# Antibody Fv design against a Streptomyces Gfo/Idh/MocA family protein

The starting design was an antibody Fv modeled against a Gfo/Idh/MocA family protein from Streptomyces. All structures and binding effects were computed, and none was tested experimentally. Numbering runs sequentially along each chain.

Target: MFVHHPQHARVRELVASGAIGELRTLDAEFSIPVLPEQDIRLRPELGGGALWDVGVYPVRAALHLLDGDPQVAGAALVRAPGDQVATGGAALLRTGSGVLARLSFGMRHAYRNAYALCGSEGRITVDRVFTPPADHRRVIRLERGGNHEEFVLDPADQAVATLRAFAHAVRTGHHIDTDGPLRQALLLDAIRRQAS

Starting design: VH: EVQLVESGGGLIQPGGSLRLSCSASEFFLGDYYMTWVRQAPGKGLEWVSIIDMFDFKFYADSVKGRFSISRDDSRNTLYLQMNSLRAEDTAVYYCARMDESPSGDYPGTALGIWGQGTMVTVSS VL: QSALTQPPSASGSPGQSVTISCTGTRSDVGYYGFVSWYQQHPGKAPKLIISEVSYRPSGVPARFSGSKSGNRASLTVSGLQTEDEADYYCSSILPGFESLVFGTGTKVTVL

Co-folded model of the target and the binder:
């Protein structure tokens, strides 16, 4: 039986296995340029600007990759002159265990779609997180001990034992809950309040 | 070829439960937004649920609290658990993958891959 | 969330042009500008024919085109052919990219 390893599940496996030691920080960014025919920057009643429209993505990454409910330690939103909503921002989050997350987002920015996890013994980097590359290859980069490793998660390259992946997922108590939208909404609102 | 195949439809009484499956070929479900869309006989398309690559799940108001979307990455299979079924849930149920944005500058915005559908009939 | 409004039917003779409207609000069609169109023949699954307002996926005939102005999107079928007889649905992404809304559907008849 073919064993499936989605990109973000593989990242969680690497962290849980200690591949980067103890997790210390998360950096996550989702930034896009001004889109043709888009007028979201002028309509606070419709979507609330960059925090609600593009900030959701680094927030979801943080909620998926970190334990517990991170708390907002700082935030800032930026509004361009003439806009009724913020078009960019950043937030600093902290977990109960002291892991810091640095989130940035914008919709008047050069394209960036990535996160990085830094641990006591290594670093994992993932680019093109929410918009797959044109060649459909998913790449995870691991740096540790002065070495660099790449994991290409192309279905054609997968030859993986089913029992190992299944046993790991069961043992780690893989977080899948129906409260995700509520957790996201509460965290986004906390970021907005802190930035005020 | 990239393909989605639904199964698990059938006849069920009101108040009953049913679980639909959607198997994917030649791509990893966990890397995409995956959706359920339904179509009652003679009616239009209605969005039901979506799950993203971080396991965030969203539901149409008409099914909240009764339906649950999930994904089994080891089997590359999407599920829709339907509880407390009602006559108005009678429909063909499609699973669909959100297509990649042609520009690459935004998450997917359209449903590019659809299964054949599986029929659910809720009747006494 | 209310469905997007489409005319229930449209018709034309072979070779003519048919335009189908899809009317939404500032919170869906008018917000992101991302509108898609699906063709559905009887007994078949829907097929994506237009995404992101006007992008035509590979394999979709060039006679299909899309446009948008404000809260209204349009699908035009130029040079109508008998195989274009089908139901057509628009859709839009809602704010937050957490849900979709479909149009009410338009049955196109080739006379």
């Amino acid at each position: 039986m073919f064993v499936h390893h989605p990109q973000h599940a593989r990242v969680r496996e690497l962290v849980a296995s200690g591949a980067i030691g103890e997790l210390r920080t998360l950096d996550a960014e989702f930034s896009i340029p001004v889109l043709p025919e888009q007028d979201i920057r002028l309509r606070p009643e419709l979507g609330g600007g960059a925090l609600w429209d593009v900030g959701v993505y680094p927030v979801r990454a943080a909620l998926h990759l970190l334990d517990g409910d991170p708390q907002v330690a700082g935030a800032a939103l930026v509004r361009a002159p003439g806009d009724q909503v913020a078009t960019g921002g950043a937030a600093l989050l902290r977990t109960g265990s002291g892991v810091l997350a640095r989130l940035s987002f914008g919709m008047r920015h050069a394209y960036r779609n990535a996160y990085a996890l830094c641990g006591s013994e290594g670093r994992i980097t993932v680019d093109r997180v929410f918009t797959p590359p044109a060649d459909h290859r998913r790449v995870i980069r691991l740096e540790r001990g002065g070495n660099h490793e790449e994991f290409v998660l192309d279905p054609a390259d997968q030859a993986v034992a089913t029992l190992r992946a299944f046993a790991h997922a069961v043992r780690t108590g893989h977080h899948i809950d129906t409260d995700g939208p509520l957790r996201q909404a509460l965290l986004l609102d906390a970021i907005r309040r802190q930035a005020s | 070829e990239v393909q989605l195949v639904e199964s698990g439809g059938g006849l069920i009484q009101p108040g009953g439960s049913l679980r639909l499956s959607c198997s994917a070929s030649e791509f990893f479900l966990g890397d995409y937004y995956m959706t359920w869309v339904r179509q009652a006989p003679g009616k239009g398309l209605e969005w039901v649920s979506i799950i993203d690559m971080f396991d965030f799940k969203f539901y149409a108001d008409s099914v909240k609290g009764r339906f649950s979307i999930s994904r089994d990455d080891s089997r590359n299979t999407l599920y829709l658990q339907m509880n407390s079924l009602r006559a108005e849930d009678t429909a063909v149920y499609y699973c669909a993958r959100m297509d990649e944005s042609p520009s690459g500058d935004y998450p997917g915005t359209a449903l590019g891959i659809w299964g054949q559908g599986t029929m659910v009939t809720v009747s006494s | 969330q209310s469905a997007l409004t489409q005319p229930p039917s449209a018709s034309g003779s072979p070779g003519q042009s048919v335009t189908i409207s899809c009317t939404g609000t500032r919170s869906d069609v008018g917000y992101y500008g991302f509108v898609s169109w699906y063709q559905q023949h009887p007994g078949k699954a829907p097929k994506l024919i237009i995404s992101e307002v006007s992008y035509r996926p590979s394999g979709v005939p060039a006679r299909f085109s899309g446009s948008k102005s404000g809260n209204r999107a349009s699908l035009t079928v130029s040079g109508l052919q008998t195989e274009d007889e089908a139901d057509y649905y628009c859709s839009s992404i809602l704010p937050g990219f957490e849900s979709l809304v479909f149009g009410t559907g338009t049955k196109v008849t080739v006379l």

Heavy-chain CDR-H2 lay against target helix residues H8, R60 and H64, with CDR-H3 beside target F30 and Y57. The light chain reached target L46, D53 and R60.

## Trial 1. Heavy-chain M53I and light-chain F97L

Binding-wise, the variant with heavy-chain M53I and light-chain F97L was predicted to be improved. Branched I53 kept methionine's contact with target H8 and added F130, while the smaller L97 largely gave up packing against target Y57. The extra hydrophobic contact may have outweighed that loss. Both substitutions entered the parent sequence.

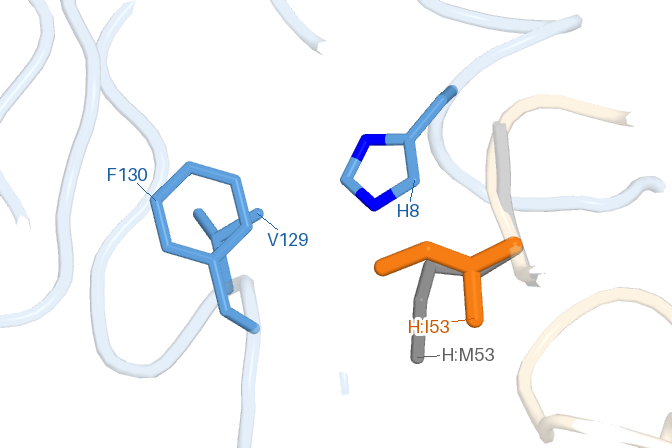
Heavy-chain M53I near target H8 and F130, with the old side chain gray, the new orange and target residues blue. These views use one predicted model apiece and draw its polar contacts as dashes; the text goes by what most predictions agree on, which may be fewer bonds.

## Trial 2. Heavy-chain F28I and P107L

Carrying heavy-chain F28I and P107L, the binder outperformed the parent sequence in predicted binding. In CDR-H1, I28 kept target H4 and exchanged F2, D154 and P155 for P6. L107 only grazed target Y57, whereas proline had packed against F30, Y57 and T131. New contacts from heavy-chain Y33 and Y106 may have compensated. Both substitutions were kept.

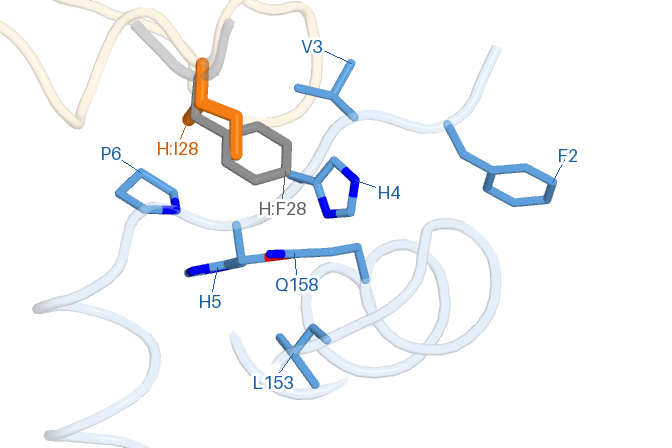
Heavy-chain F28I near target F2, H4 and P6.

## Trial 3. Light-chain P95R and E98D

The light-chain P95R/E98D variant was expected to bind about as well as the parent sequence. In CDR-L3, R95 gained a salt bridge to target D53, packing against W52 and backbone hydrogen bonds to L46 and G47. The shorter D98 lost glutamate's salt bridge to target R60 and hydrogen bond to Q184. These effects plausibly canceled, and neither substitution was kept.

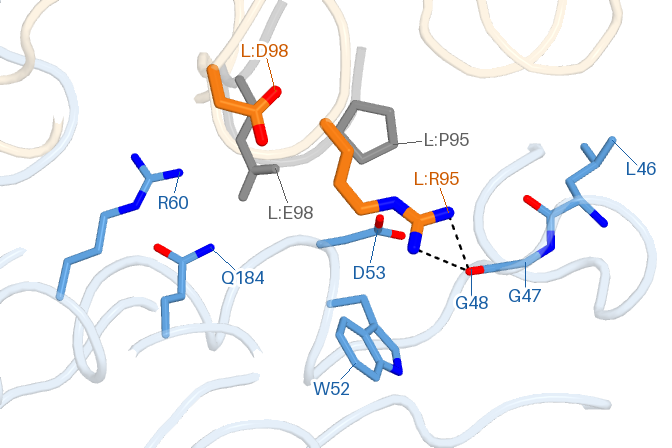
Light-chain P95R and E98D near target W52, D53, R60 and Q184.

## Trial 4. Heavy-chain L107T and light-chain P95M

The variant combining heavy-chain L107T and light-chain P95M behaved as a compromised binder in the model. T107 packed against target F30, Y57 and T131, and M95 against D53, both closer than their predecessors. However, heavy-chain Y33 lost its hydrogen bond to the target F130 backbone, and Y106 left target P33 and Y111, possibly offsetting the gains. The pair was dropped.

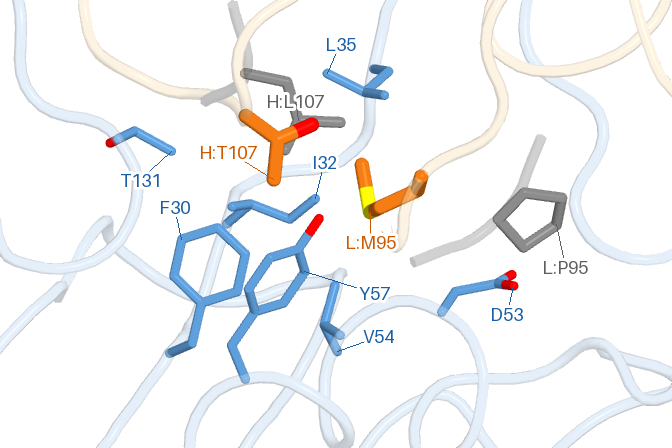
Heavy-chain L107T and light-chain P95M near target F30, D53, Y57 and T131.

## Trial 5. Heavy-chain F54V and light-chain Y31V

For heavy-chain F54V with light-chain Y31V, the predicted binding verdict was strongly unfavorable. F54 had nestled among target H8, R60, A61, H64, Y115 and F130, while Y31 had contacted target L46 and hydrogen-bonded to D53. The variant could not be placed reliably, perhaps because valine lacked the reach of either ring. The parent sequence stood.

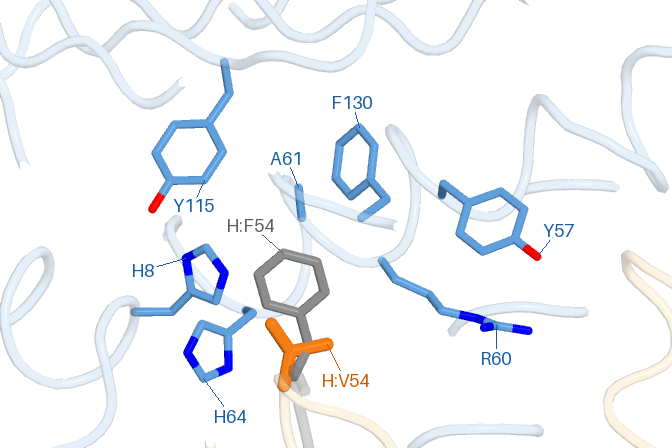
Heavy-chain F54V, laid onto the earlier design's pose, near target H8, R60, H64 and F130.

## Trial 6. Heavy-chain D105Y and L107P

Introduced together, heavy-chain D105Y and L107P were an improvement for predicted binding. D105 had made no stable contact, but tyrosine packed against target I32, P33, L35 and Y111, a nonpolar patch suited to a ring. The restored proline met target F30, Y57 and F130, and may also have stiffened CDR-H3. Either could have driven the gain, and both joined the parent sequence.

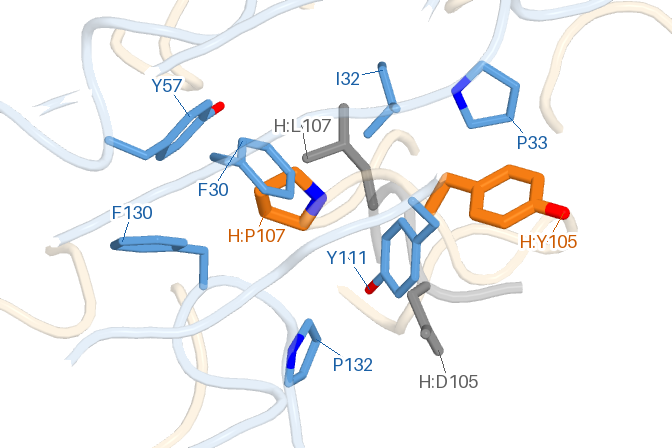
Heavy-chain D105Y and L107P near target F30, I32, P33, Y57 and Y111.

## Trial 7. Heavy-chain G30S and F54D

Binding-wise, the heavy-chain G30S/F54D variant was predicted to be severely impaired. S30, like glycine, only brushed the target around P6. D54 formed a salt bridge with target R60 and a hydrogen bond to H8, but lost packing against A61 and F130. Charge pairing probably could not replace a buried ring. Both were discarded.

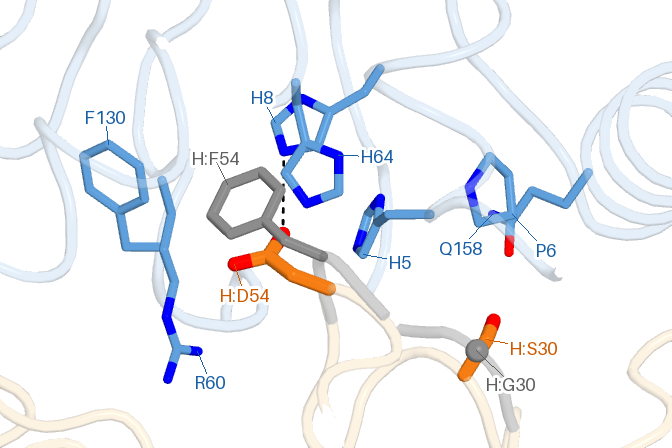
Heavy-chain F54D and G30S near target P6, H8, R60 and H64.

## Trial 8. Heavy-chain F58L and P107D

With heavy-chain F58L and P107D, the binder fell far short of the parent sequence in predicted binding. F58 had packed against target R60 and P181, whereas leucine merely skimmed P181. D107 hydrogen-bonded to target Y57 but lost F30 and F130, and the pose shifted. A carboxylate was probably ill-suited to these aromatic surroundings. Neither was retained.

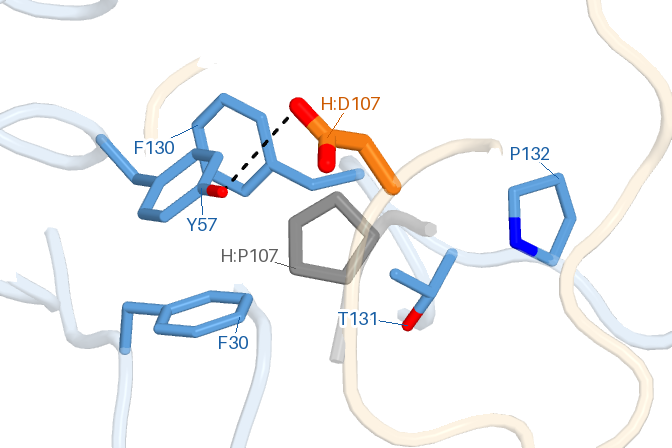
Heavy-chain P107D near target F30, Y57 and F130.

## Trial 9. Heavy-chain G30S and P107F

The heavy-chain G30S/P107F variant was expected to bind much less tightly than the parent sequence. F107 kept target F30 and Y57 but lost F130. S30 gained a backbone hydrogen bond to target H5, while neighboring D31 lost its bond to the target Q7 backbone. These modest changes did not explain so large a drop. The parent sequence stayed.

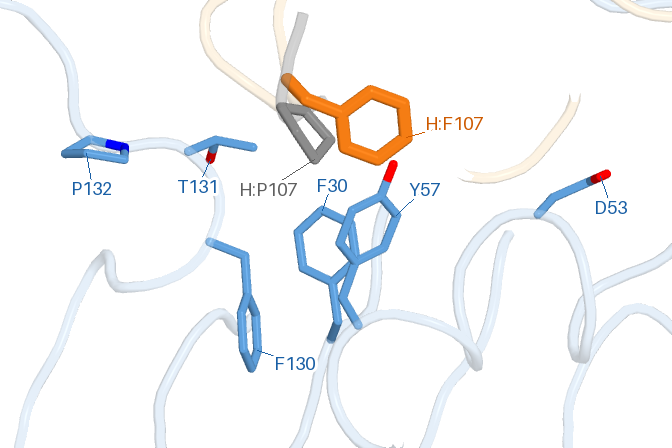
Heavy-chain P107F near target F30, Y57 and F130.

## Trial 10. Heavy-chain D31L and F58D

Heavy-chain variant D31L/F58D was modeled as a badly compromised binder. L31 packed against target Q7, P133 and R138 but could not supply aspartate's hydrogen bond to the Q7 backbone. D58 made no lasting contact, even though F58 had lain against positively charged target R60. Either loss could have mattered, and the pair was dropped.

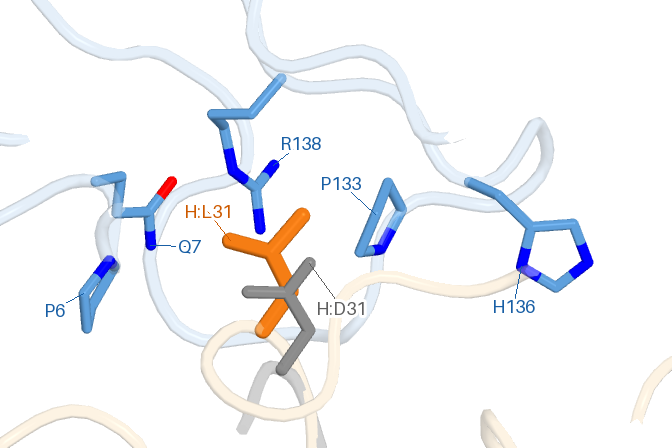
Heavy-chain D31L near target Q7, P133 and R138.

## Trial 11. Heavy-chain Y32F and D52L

For heavy-chain Y32F and D52L, the computed binding verdict was strongly unfavorable. Without the hydroxyl, F32 lost the hydrogen bond to the target P133 backbone and packed only against P132. L52 replaced a salt bridge to target R60 with simple packing. Leaving these polar partners less well satisfied was probably costly. Neither substitution was kept.

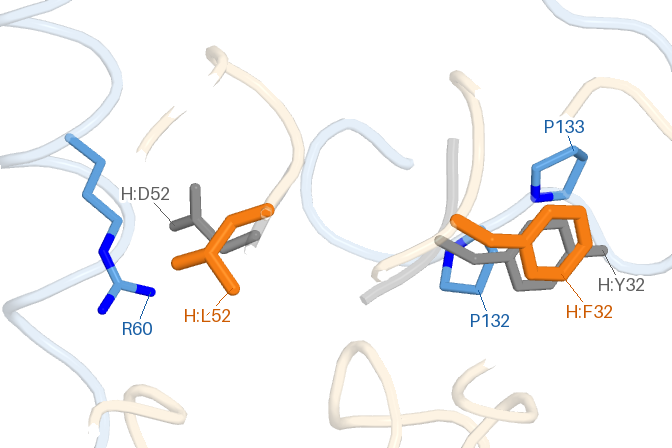
Heavy-chain Y32F and D52L near target R60, P132 and P133.

## Trial 12. Heavy-chain F54Y and light-chain G33F

Introduced together, heavy-chain F54Y and light-chain G33F were a predicted setback for binding. Y54 preserved phenylalanine's contacts and added a hydrogen bond to the target V129 backbone. F33 packed against target L35 and E37, where glycine had made little contact. Meanwhile, light-chain F34 lost target L35 and heavy-chain Y106 lost target Y57, suggesting that added bulk displaced existing contacts. Both were discarded.

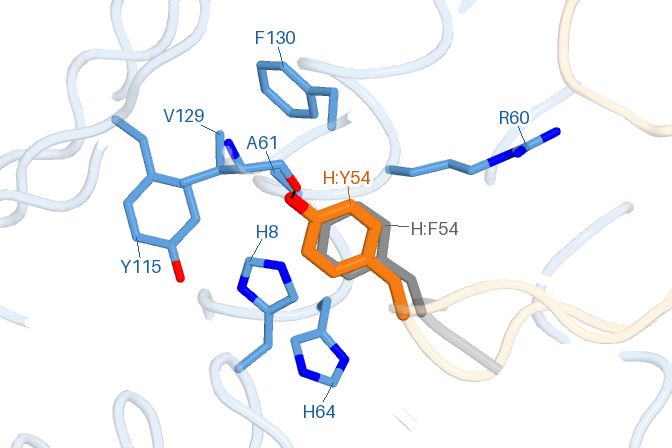
Heavy-chain F54Y near target H8, H64, V129 and F130.

## Trial 13. Heavy-chain P107Y and light-chain R26D

Binding-wise, the variant with heavy-chain P107Y and light-chain R26D was predicted to be impaired. Y107 kept target F30 and Y57 but lost F130, and adjacent Y106 lost its hydrogen bonds to target D53 and Y57, perhaps through crowding. In CDR-L1, D26 traded arginine's hydrogen bond to the target R43 backbone for packing against L46. The parent sequence was unchanged.

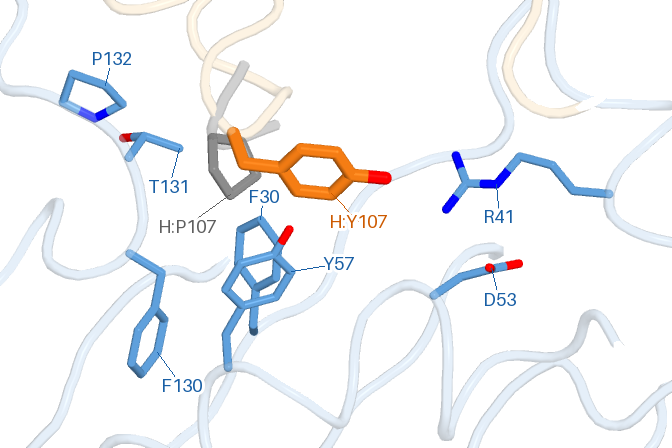
Heavy-chain P107Y near target F30, D53, Y57 and F130.

## Trial 14. Heavy-chain F54H and light-chain S27N

Carrying heavy-chain F54H and light-chain S27N, the binder underperformed the parent sequence in predicted binding. The smaller, more polar H54 ring kept most contacts but lost target R60. N27 gave up serine's packing against target P44 and hydrogen bond to the E45 backbone. Either loss could account for the decline, and neither substitution was kept.

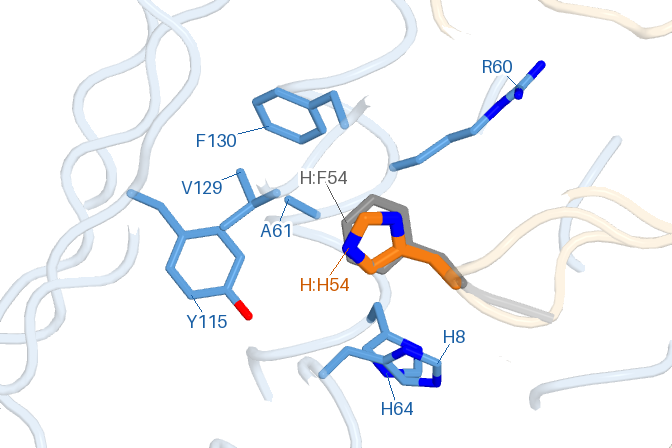
Heavy-chain F54H near target H8, R60, H64 and F130.

## Trial 15. Heavy-chain Y33E and Y105L

The heavy-chain Y33E/Y105L variant was expected to bind about as well as the parent sequence. Position 33 had little target contact with either residue. L105 kept target P33 and Y111, lost I32 and L35, and added a backbone hydrogen bond to Y111. Heavy-chain Y106 picked up target I32, possibly compensating. The pair was not adopted.

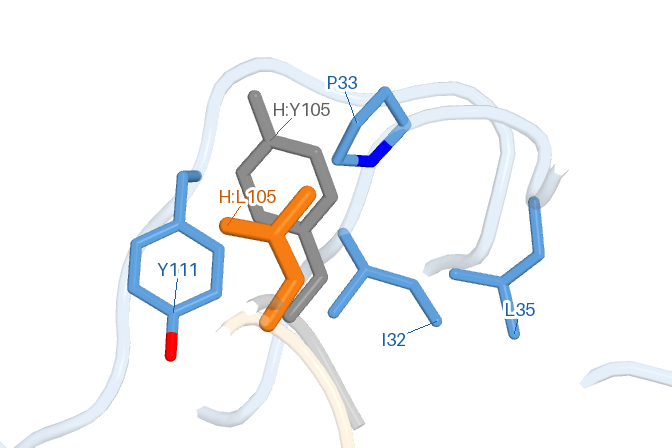
Heavy-chain Y105L near target I32, P33, L35 and Y111.

## The final design and what the target favored

The best design came from trial 6 and carried heavy-chain F28I, M53I and D105Y with light-chain F97L. It had a confidently modeled interface and far better predicted binding than the start.

Final design: VH: EVQLVESGGGLIQPGGSLRLSCSASEFILGDYYMTWVRQAPGKGLEWVSIIDIFDFKFYADSVKGRFSISRDDSRNTLYLQMNSLRAEDTAVYYCARMDESPSGYYPGTALGIWGQGTMVTVSS VL: QSALTQPPSASGSPGQSVTISCTGTRSDVGYYGFVSWYQQHPGKAPKLIISEVSYRPSGVPARFSGSKSGNRASLTVSGLQTEDEADYYCSSILPGLESLVFGTGTKVTVL

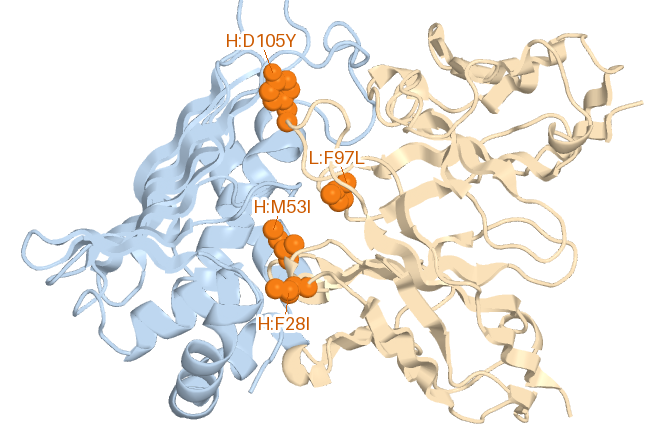
The final complex, with the target pale blue, the binder pale orange and side chains differing from the start as orange spheres.

Because substitutions came in pairs, individual preferences remained inferences. The predictions favored phenylalanine at heavy-chain 54, among target H8, A61, H64 and F130, supported by hydrophobic I53. Around target R60, they favored the rings of heavy-chain F56 and F58 together with acidic heavy-chain D52 and light-chain E98. In CDR-H3, they favored tyrosine or leucine at 105 against target P33 and Y111, and compact proline at 107, although leucine there was tolerated earlier. Heavy-chain D31 and Y32 and light-chain S27 and Y31 supplied hydrogen bonds to target backbone.

The predictions argued against variants that shrank or charged heavy-chain 54 or 58, put aromatic or polar residues at 107, or stripped polar groups from 31, 32 or 52. Heavy-chain G30S also remained suspect, since both variants containing it had much weaker predicted binding.